# Mutating a nanobody against a BFD-like [2Fe-2S] binding domain

The target, from a BFD-like [2Fe-2S] binding domain-containing protein of Gammaproteobacteria: MKPDCHTAMIQLIQQARDAFPFGVPEAELCGGKCIGCPKKLLELVDTELCDWETRLEHGEVPKLGDISRLGKLCRNVHRGLKRNGVV

The starting binder, a 123-residue nanobody (VHH): EVQLVESGGGLVQAGGSLRLSCAASGFTVSDSLMGWYRQAPGKQRVVVASIDSNGGIDYSNSVKGRFTISRDNAKNTVYLQMNSLKPEDTAVYYCAKFDGADLDDIFDLDFYWGQGTQVTVSS

Computed backbone of the complex, before any changes:
Amino acid sequence: MKPDCHTAMIQLIQQARDAFPFGVPEAELCGGKCIGCPKKLLELVDTELCDWETRLEHGEVPKLGDISRLGKLCRNVHRGLKRNGVV
Amino acid sequence: EVQLVESGGGLVQAGGSLRLSCAASGFTVSDSLMGWYRQAPGKQRVVVASIDSNGGIDYSNSVKGRFTISRDNAKNTVYLQMNSLKPEDTAVYYCAKFDGADLDDIFDLDFYWGQGTQVTVSS
């Protein structure tokens, strides 16, 4: 299978949707002991994912820079959530 | 075996130019998503320019208008022409072949990398 940016973006989005607890209320995320702002991190990445999902549905082809930036965002958010025991 | 060999780096005065080359073997450059990344000391490796199999080109904002990515399909080689160089362009420059999202390491992208070529821009 020849790798391309469209497939890679879909895969990154799926990884994020599988890994991050977007539907969990803030009160349930860290038992009141959050380090940093995990709810804000989740909102930030959710906004980016929704934006890309919409752009992909409308036929936009992501560029290598777009994929690199989303991957970095997701890694940073994942690290912050892991520190809090959320993931 | 996929191999990427960068060349053309060196020391140059601010305002000068360099042309980097990336000789590829084990695959066809024109069928691939190719990129140039750079890593300044103490910083993360970041994308500079890319060229896809359809000839679509993209640049980071910091190099637009100064750098030009191109390829020579007969030589299976990718180039980065760097003009109007600034001290902040000082970095190791890496040629990359994109190989998709990593299924095992979450949120990672897979690349084949060259060994890198040092570019140093003096003021």

The site is mostly helical and draws on two stretches of the target, Lys2 to Phe20 and Lys63 to His78. The binder meets it with all three CDR loops and part of its framework. Numbering is sequential along each chain and follows no antibody scheme.

Every structure and every effect on binding here is a computational prediction, not a measurement. Each mutant is built on and compared with the parent sequence, meaning the best design so far.

## 1. p.Phe98Leu

Binder Phe98, in CDR3, rests against target Ala8 and Leu64. The mutation p.Phe98Leu is expected to weaken binding. The mutant cannot be placed reliably on the target, but leucine may be too small to fill the ring's space.

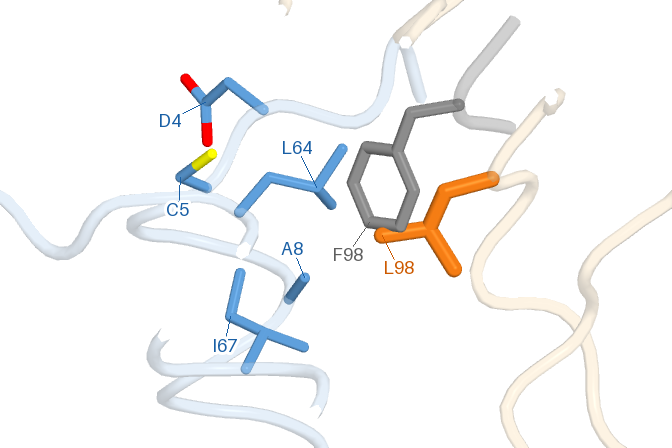
Close-up of p.Phe98Leu, with the old side chain gray, the new one orange, and target Asp4, Cys5, Ala8, Leu64 and Ile67 blue. These views use one predicted model apiece and draw its polar contacts as dashes; the discussion ignores those that don't recur across predictions.

## 2. p.Leu33Ile and p.Gly56Leu

Binder Leu33 in CDR1 touches target Leu64, while Gly56 in CDR2 has no stable partner. If p.Leu33Ile and p.Gly56Leu are tested together, they should come out ahead of the parent sequence. Both are carried forward.

Ile33 keeps target Leu64 and adds Asp4 and Cys5, and framework Val47 gains target Gly65. Leu56 makes no lasting contact here. Isoleucine's branching may help bridge the two target stretches, though neither mutation is isolated.

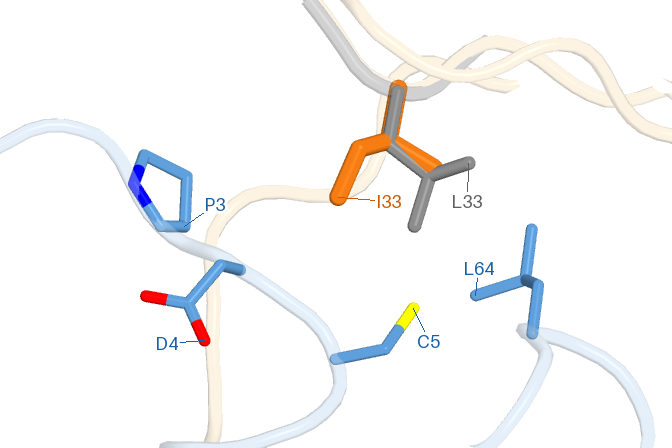
The p.Leu33Ile mutation beside target Pro3, Asp4, Cys5 and Leu64.

## 3. p.Ile33Thr and p.Ser50Phe

Binder Ile33 spans target Asp4, Cys5 and Leu64, and Ser50 in CDR2 also meets that leucine. When you put p.Ile33Thr and p.Ser50Phe into the binder, predicted affinity falls sharply. No dependable complex emerges. Threonine may give up nonpolar contact, phenylalanine may crowd the site, or both.

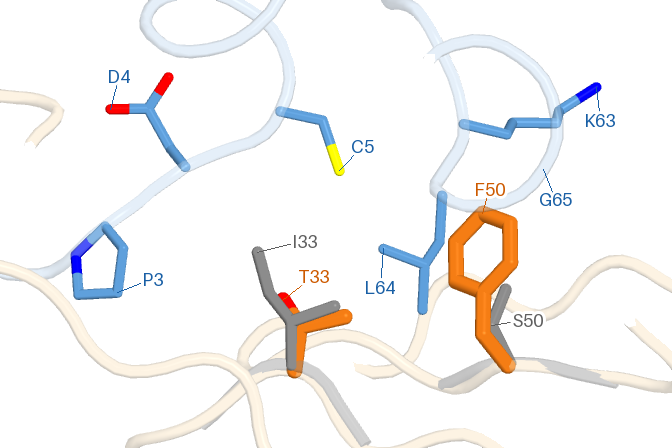
The p.Ile33Thr and p.Ser50Phe mutant laid onto the earlier pose, near target Asp4, Cys5 and Leu64.

## 4. p.Ser50Leu

Binder Ser50, against target Leu64, now changes alone. Note on p.Ser50Leu: it greatly weakens predicted affinity. The binding mode is again uncertain. Both larger residues tried here appear in much poorer mutants, suggesting little spare room even for a hydrophobic group.

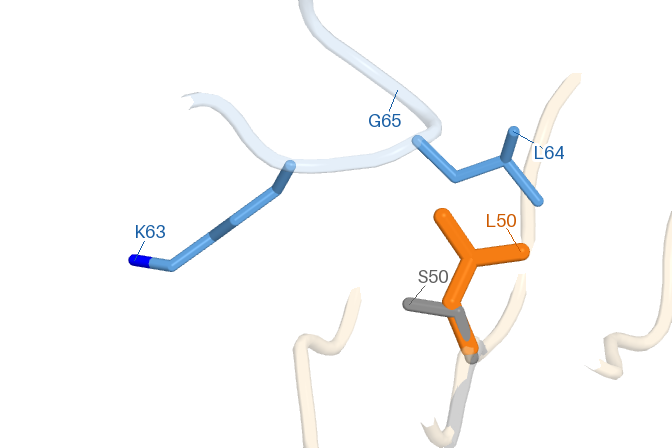
The p.Ser50Leu mutant laid onto the earlier pose, with target Lys63, Leu64 and Gly65.

## 5. p.Ala101Pro

Consider p.Ala101Pro, at a CDR3 position touching target Ala8 and Gln11. Relative to the parent sequence, computed affinity is raised, and the mutation is kept.

Pro101 retains only target Ala8. Binder Phe107 gains target Ala19, while binder Phe98 loses target Pro3. These contacts offer no clear explanation, but proline restricts the backbone and may steady the loop.

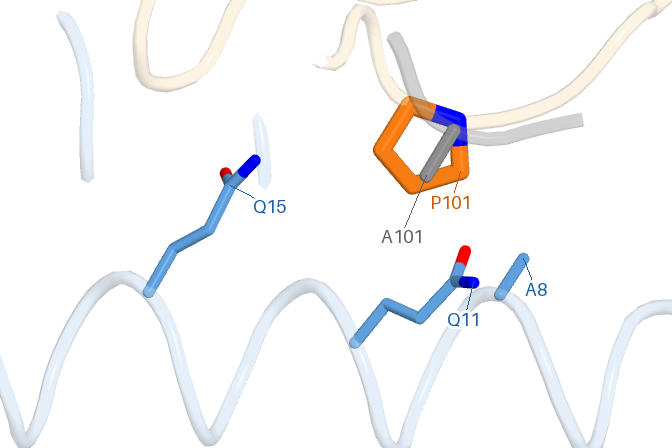
The p.Ala101Pro mutation facing target Ala8, Gln11 and Gln15.

## 6. p.Pro101Gly

Binder Pro101 sits on target Ala8. With p.Pro101Gly, the modelled interface is likely worse than that of the parent sequence.

Glycine only grazes target Gln11, and binder Leu56 loses a contact it has in the parent with target Lys63. Gains elsewhere, including a salt bridge from binder Asp58 to that lysine, apparently cannot offset a looser loop with no side chain at 101.

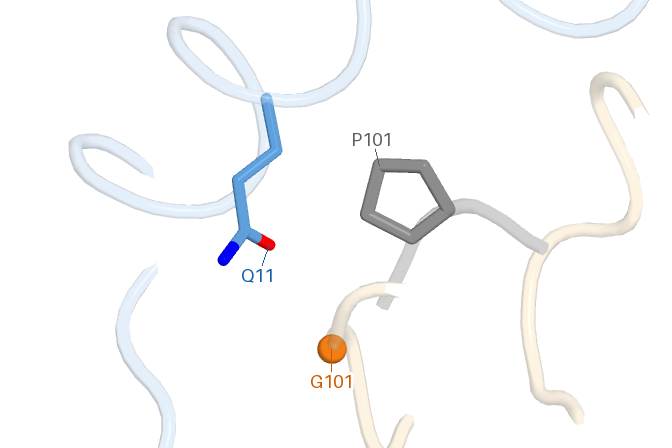
The p.Pro101Gly mutation near target Gln11, with the old binder laid onto the new pose.

## 7. p.Asp31Leu and p.Asp102Gln

Asp31 in CDR1 brushes target Lys2, and Asp102 in CDR3 has a backbone hydrogen bond with target Gln15. Together, p.Asp31Leu and p.Asp102Gln are expected to weaken binding. Gln102 keeps the bond, but Leu31 finds no stable partner. Lost attraction to the lysine is one possible cause.

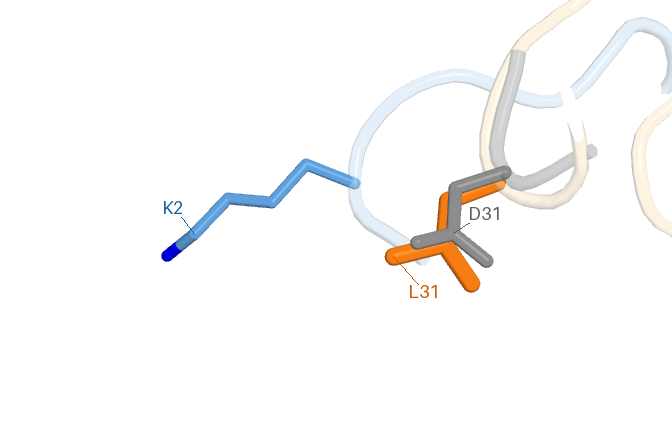
The p.Asp31Leu mutation with target Lys2.

## 8. p.Ile106Leu and p.Phe107Leu

In CDR3, Ile106 skims target Gln15, Ala19 and His78. Binder Phe107 nestles among those residues and target Leu12, Ala16, Phe20, Cys74 and Arg75. If p.Ile106Leu and p.Phe107Leu are tested, they should come out about level with the parent sequence, which stays.

Leu106 settles against target Gln15 and Ala19. Leu107 keeps most of the pocket and the backbone hydrogen bonds to target Gln15 and Arg75, so an aromatic ring may be dispensable.

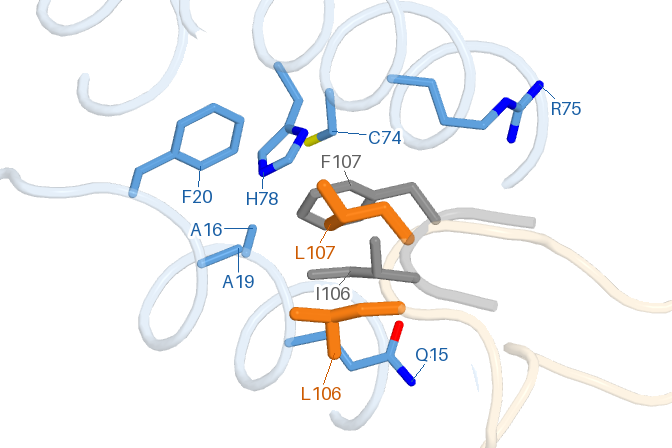
The p.Ile106Leu and p.Phe107Leu mutations among target Gln15, Ala19, Phe20, Cys74 and His78.

## 9. p.Asp99Met and p.Phe107Tyr

Asp99 in CDR3 lightly touches target Pro3, and binder Phe107 fills its pocket. When you introduce p.Asp99Met and p.Phe107Tyr, predicted affinity falls.

Met99 has no consistent contact. Tyr107 loses target Leu12, Ala19 and the backbone bond to Gln15. Its hydroxyl may suit the largely nonpolar pocket poorly, although losing binder Asp99 could also matter.

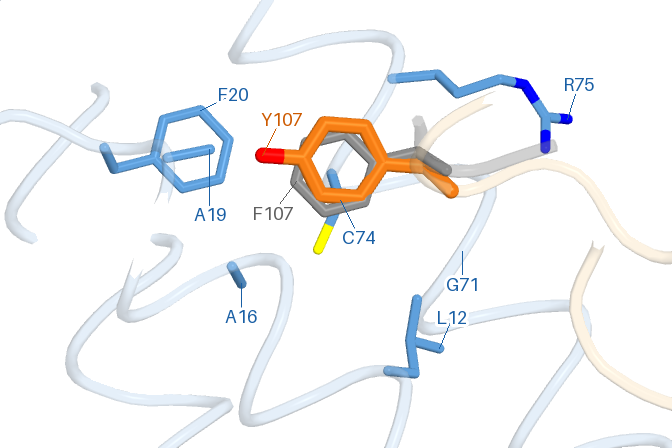
The p.Phe107Tyr mutation among target Leu12, Ala16, Phe20, Cys74 and Arg75.

## 10. p.Leu56Val, p.Asp99Glu, p.Gly100Asp and p.Ile106Tyr

Binder Leu56 lies against target Lys63. In CDR3, Asp99 and Gly100 graze target Pro3, and Ile106 skims target Gln15, Ala19 and His78. Note on these four mutations: they greatly weaken predicted affinity.

Val56 and Asp100 keep the old contacts, Glu99 loses its own, and Tyr106 just reaches target Ala19 and Arg75. Such small shifts do not explain the drop; replacing glycine might strain CDR3.

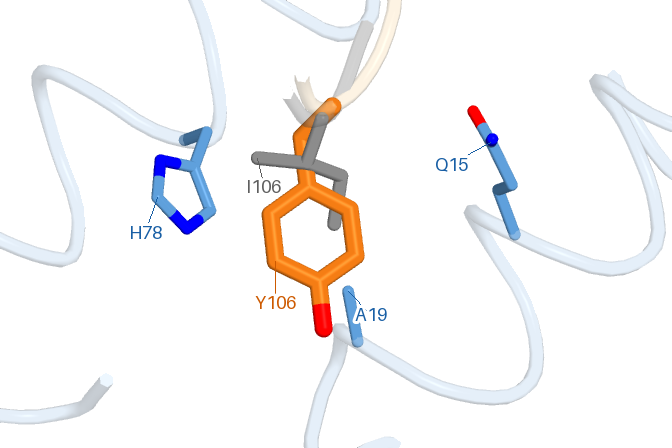
The p.Ile106Tyr mutation near target Gln15, Ala19 and His78.

## 11. p.Pro101Val and p.Leu109Gln

Consider p.Pro101Val and p.Leu109Gln, at CDR3 positions touching target Ala8 and Ile67 respectively. Computed affinity is neither clearly raised nor lowered, so the parent sequence stays.

Val101 reaches target Ala8 and Gln11, and Gln109 still meets target Ile67. Both changes may be tolerated, or their effects may cancel.

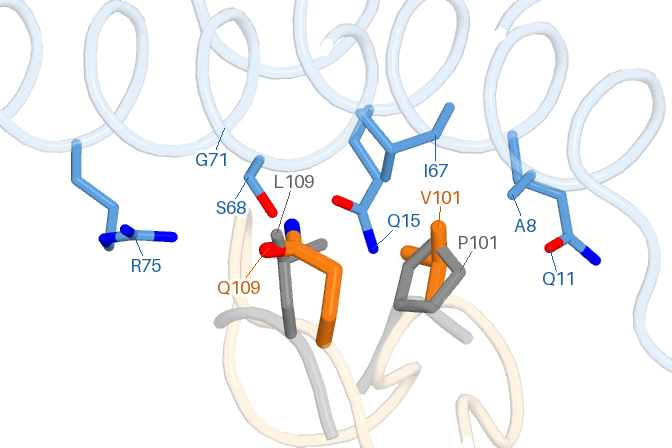
The p.Pro101Val and p.Leu109Gln mutations with target Ala8, Gln11, Ile67 and Ser68.

## 12. p.Ile33Ala, p.Asp58Gln, p.Pro101Trp and p.Phe107Tyr

Binder Ile33 covers target Pro3 to Cys5 and Leu64, and Asp58 in CDR2 meets target Lys63. Binder Pro101 touches target Ala8, and binder Phe107 occupies its pocket. With all four mutated, the modelled interface is likely far worse than the parent's.

No trustworthy placement is found. Lost packing at 33 and excess bulk at 101 are plausible causes, but the effects cannot be separated.

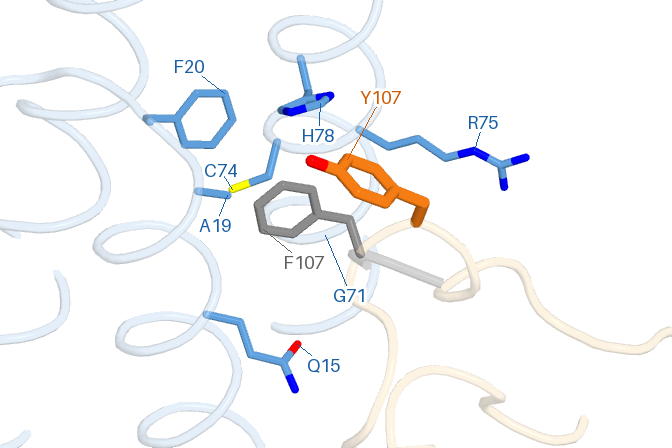
The p.Phe107Tyr mutation with target Gln15, Phe20, Cys74, Arg75 and His78.

## 13. p.Ser53Asn

Ser53 in CDR2 makes glancing contact with target Lys2. The mutation p.Ser53Asn is expected to leave binding about as is, and it is not kept. Asn53 only brushes target Lys2 and Pro3, consistent with a rim position that accepts either polar residue.

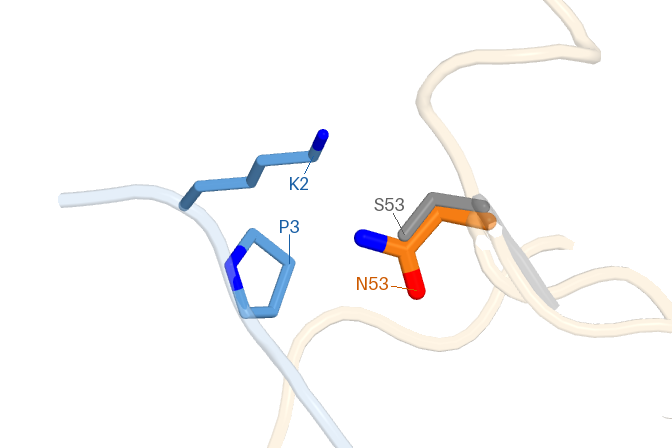
The p.Ser53Asn mutation beside target Lys2 and Pro3.

## 14. p.Leu56Ile

Binder Leu56 leans on target Lys63. If p.Leu56Ile is tested, it should come out roughly level with the parent sequence, so leucine stays. Ile56 makes the same contact, probably because either isomer can lie along the lysine's hydrocarbon stem.

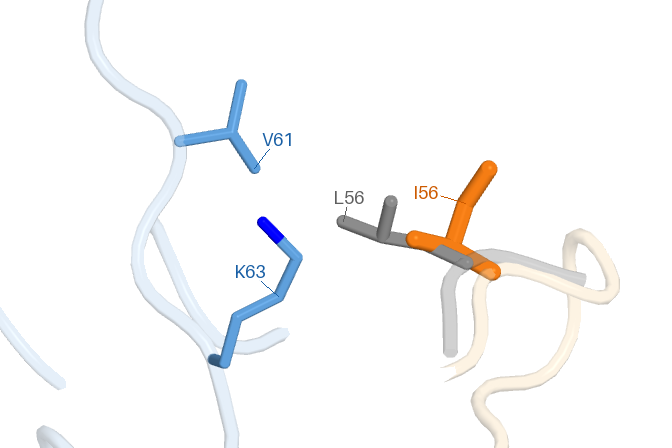
The p.Leu56Ile mutation beside target Val61 and Lys63.

## 15. p.Phe98Val and p.Asp108Lys

Binder Phe98 now contacts target Ala8, Leu64 and Ile67, while Asp108 in CDR3 grazes target Arg75. When you put in p.Phe98Val and p.Asp108Lys, predicted affinity falls steeply.

Val98 retains only target Leu64. CDR2 gains contacts with target Pro3 to Cys5, but framework Tyr37 and Gln44 lose their hydrogen bonds to target Ser68 and Lys72. Removing the ring may shift the binder, and Lys108, still near target Arg75, may add repulsion.

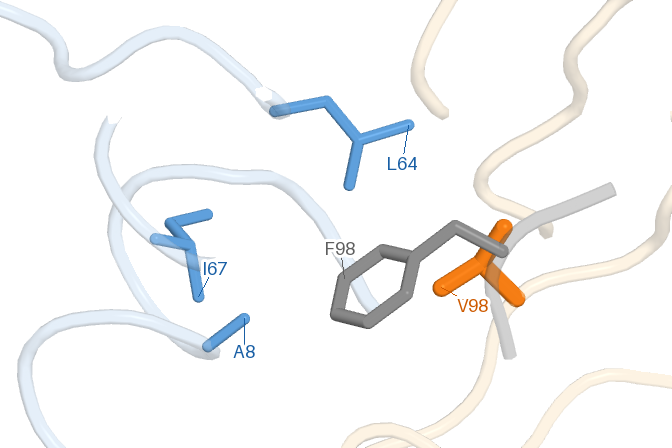
The p.Phe98Val mutation facing target Ala8, Leu64 and Ile67.

## 16. p.Gly35Ile and p.Leu56Lys

Gly35 in CDR1 just reaches target Leu64, and binder Leu56 rests on target Lys63. Note on p.Gly35Ile with p.Leu56Lys: the pair greatly weakens predicted affinity.

Ile35 presses on target Leu64, binder Tyr37 loses that contact, and both framework hydrogen bonds disappear. Lys56 leaves target Lys63 and skims Val61. Crowding at 35 and like-charge repulsion at 56 could each contribute.

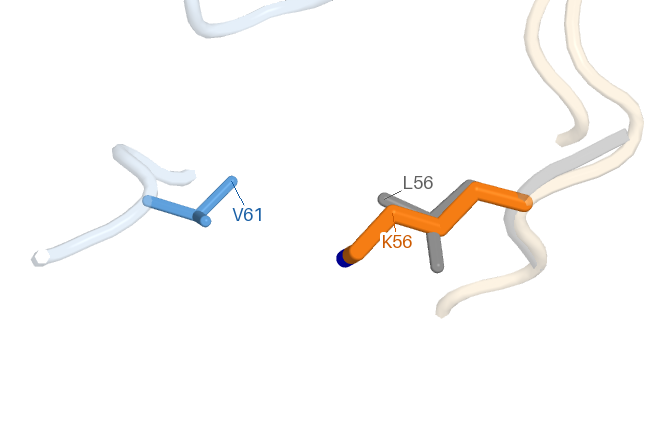
The p.Leu56Lys mutation near target Val61, with the old binder laid onto the new pose.

## 17. p.Phe98Val

Consider p.Phe98Val alone, replacing the ring that touches target Ala8, Leu64 and Ile67. Relative to the parent sequence, computed affinity is greatly lowered.

The complex is too uncertain to read contacts from, but valine causes a large drop without p.Asp108Lys. Since leucine also fares poorly, this position appears to need phenylalanine's size or flat shape.

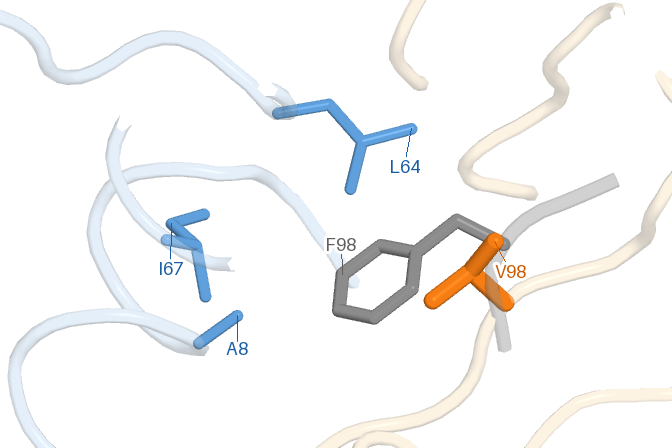
The p.Phe98Val mutation with target Ala8, Leu64 and Ile67.

## 18. p.Ser30Glu, p.Pro101Leu, p.Asp105Ala and p.Asp108Gly

Ser30 in CDR1 and Asp105 in CDR3 lack stable partners. Binder Pro101 touches target Ala8, and binder Asp108 grazes target Arg75. With these four mutations, the modelled interface is likely better than that of the parent sequence, and all are kept.

Leu101 spans target Ala8, Gln11 and Leu12, and binder Ile106 settles onto target His78. Ala105 brushes target Gln15, while Glu30 and Gly108 make no lasting contact. Broader nonpolar packing at 101 is a reasonable explanation, though no mutant isolates it.

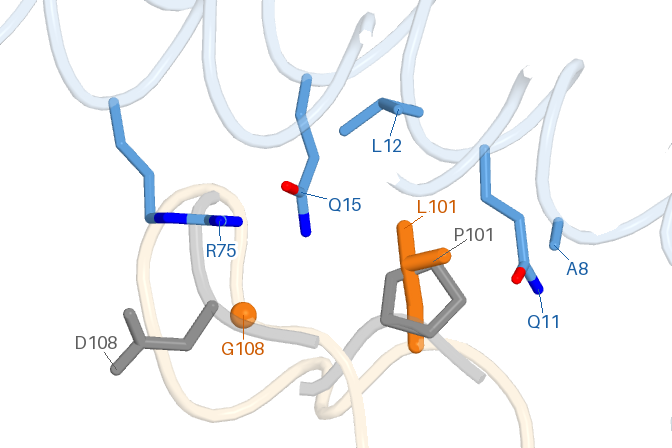
The p.Pro101Leu and p.Asp108Gly mutations with target Ala8, Gln11, Leu12, Gln15 and Arg75.

## The resulting design

The best design overall is mutant 18: EVQLVESGGGLVQAGGSLRLSCAASGFTVEDSIMGWYRQAPGKQRVVVASIDSNGLIDYSNSVKGRFTISRDNAKNTVYLQMNSLKPEDTAVYYCAKFDGLDLDAIFGLDFYWGQGTQVTVSS

It carries p.Ser30Glu, p.Leu33Ile, p.Gly56Leu, p.Ala101Leu, p.Asp105Ala and p.Asp108Gly. Its interface is modelled with confidence, and it is predicted to bind far better than the starting nanobody.

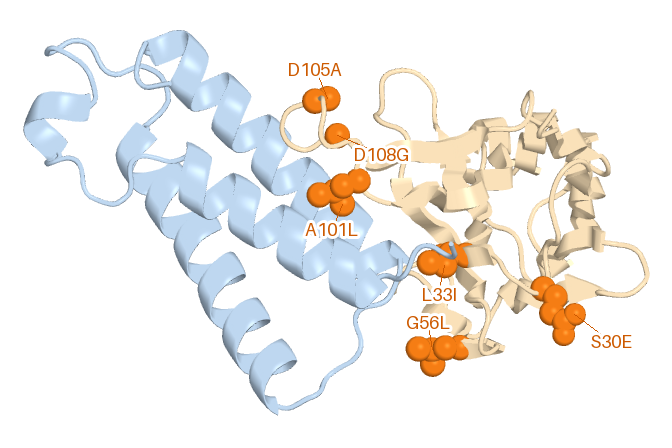
The whole final complex, with the target pale blue, the binder pale orange and side chains that differ from the start as orange spheres.

## What this target wants

The predictions favor a closely fitted nonpolar core around target Leu64, formed by binder Phe98, Ile33 and the unvaried Phe111, with small residues at 35 and 50. At the second anchor, the pocket around target Phe20 and Cys74, they favor phenylalanine at binder 107, or leucine when paired with Leu106. Between these, binder 101 does best with a medium-sized nonpolar residue such as proline or leucine.

Around the edge, the favored designs place leucine or isoleucine at binder 56 against target Lys63. They keep binder Asp31, which forms a salt bridge with target Lys2 in the final model, and the hydrogen bonds from framework Tyr37 and Gln44 to target Ser68 and Lys72.

Single mutations argue against shrinking binder Phe98, enlarging Ser50 or placing glycine at 101. Combined mutations argue, less firmly, against a smaller residue at 33, bulk at 35, lysine at 56, tryptophan at 101 and tyrosine at 107.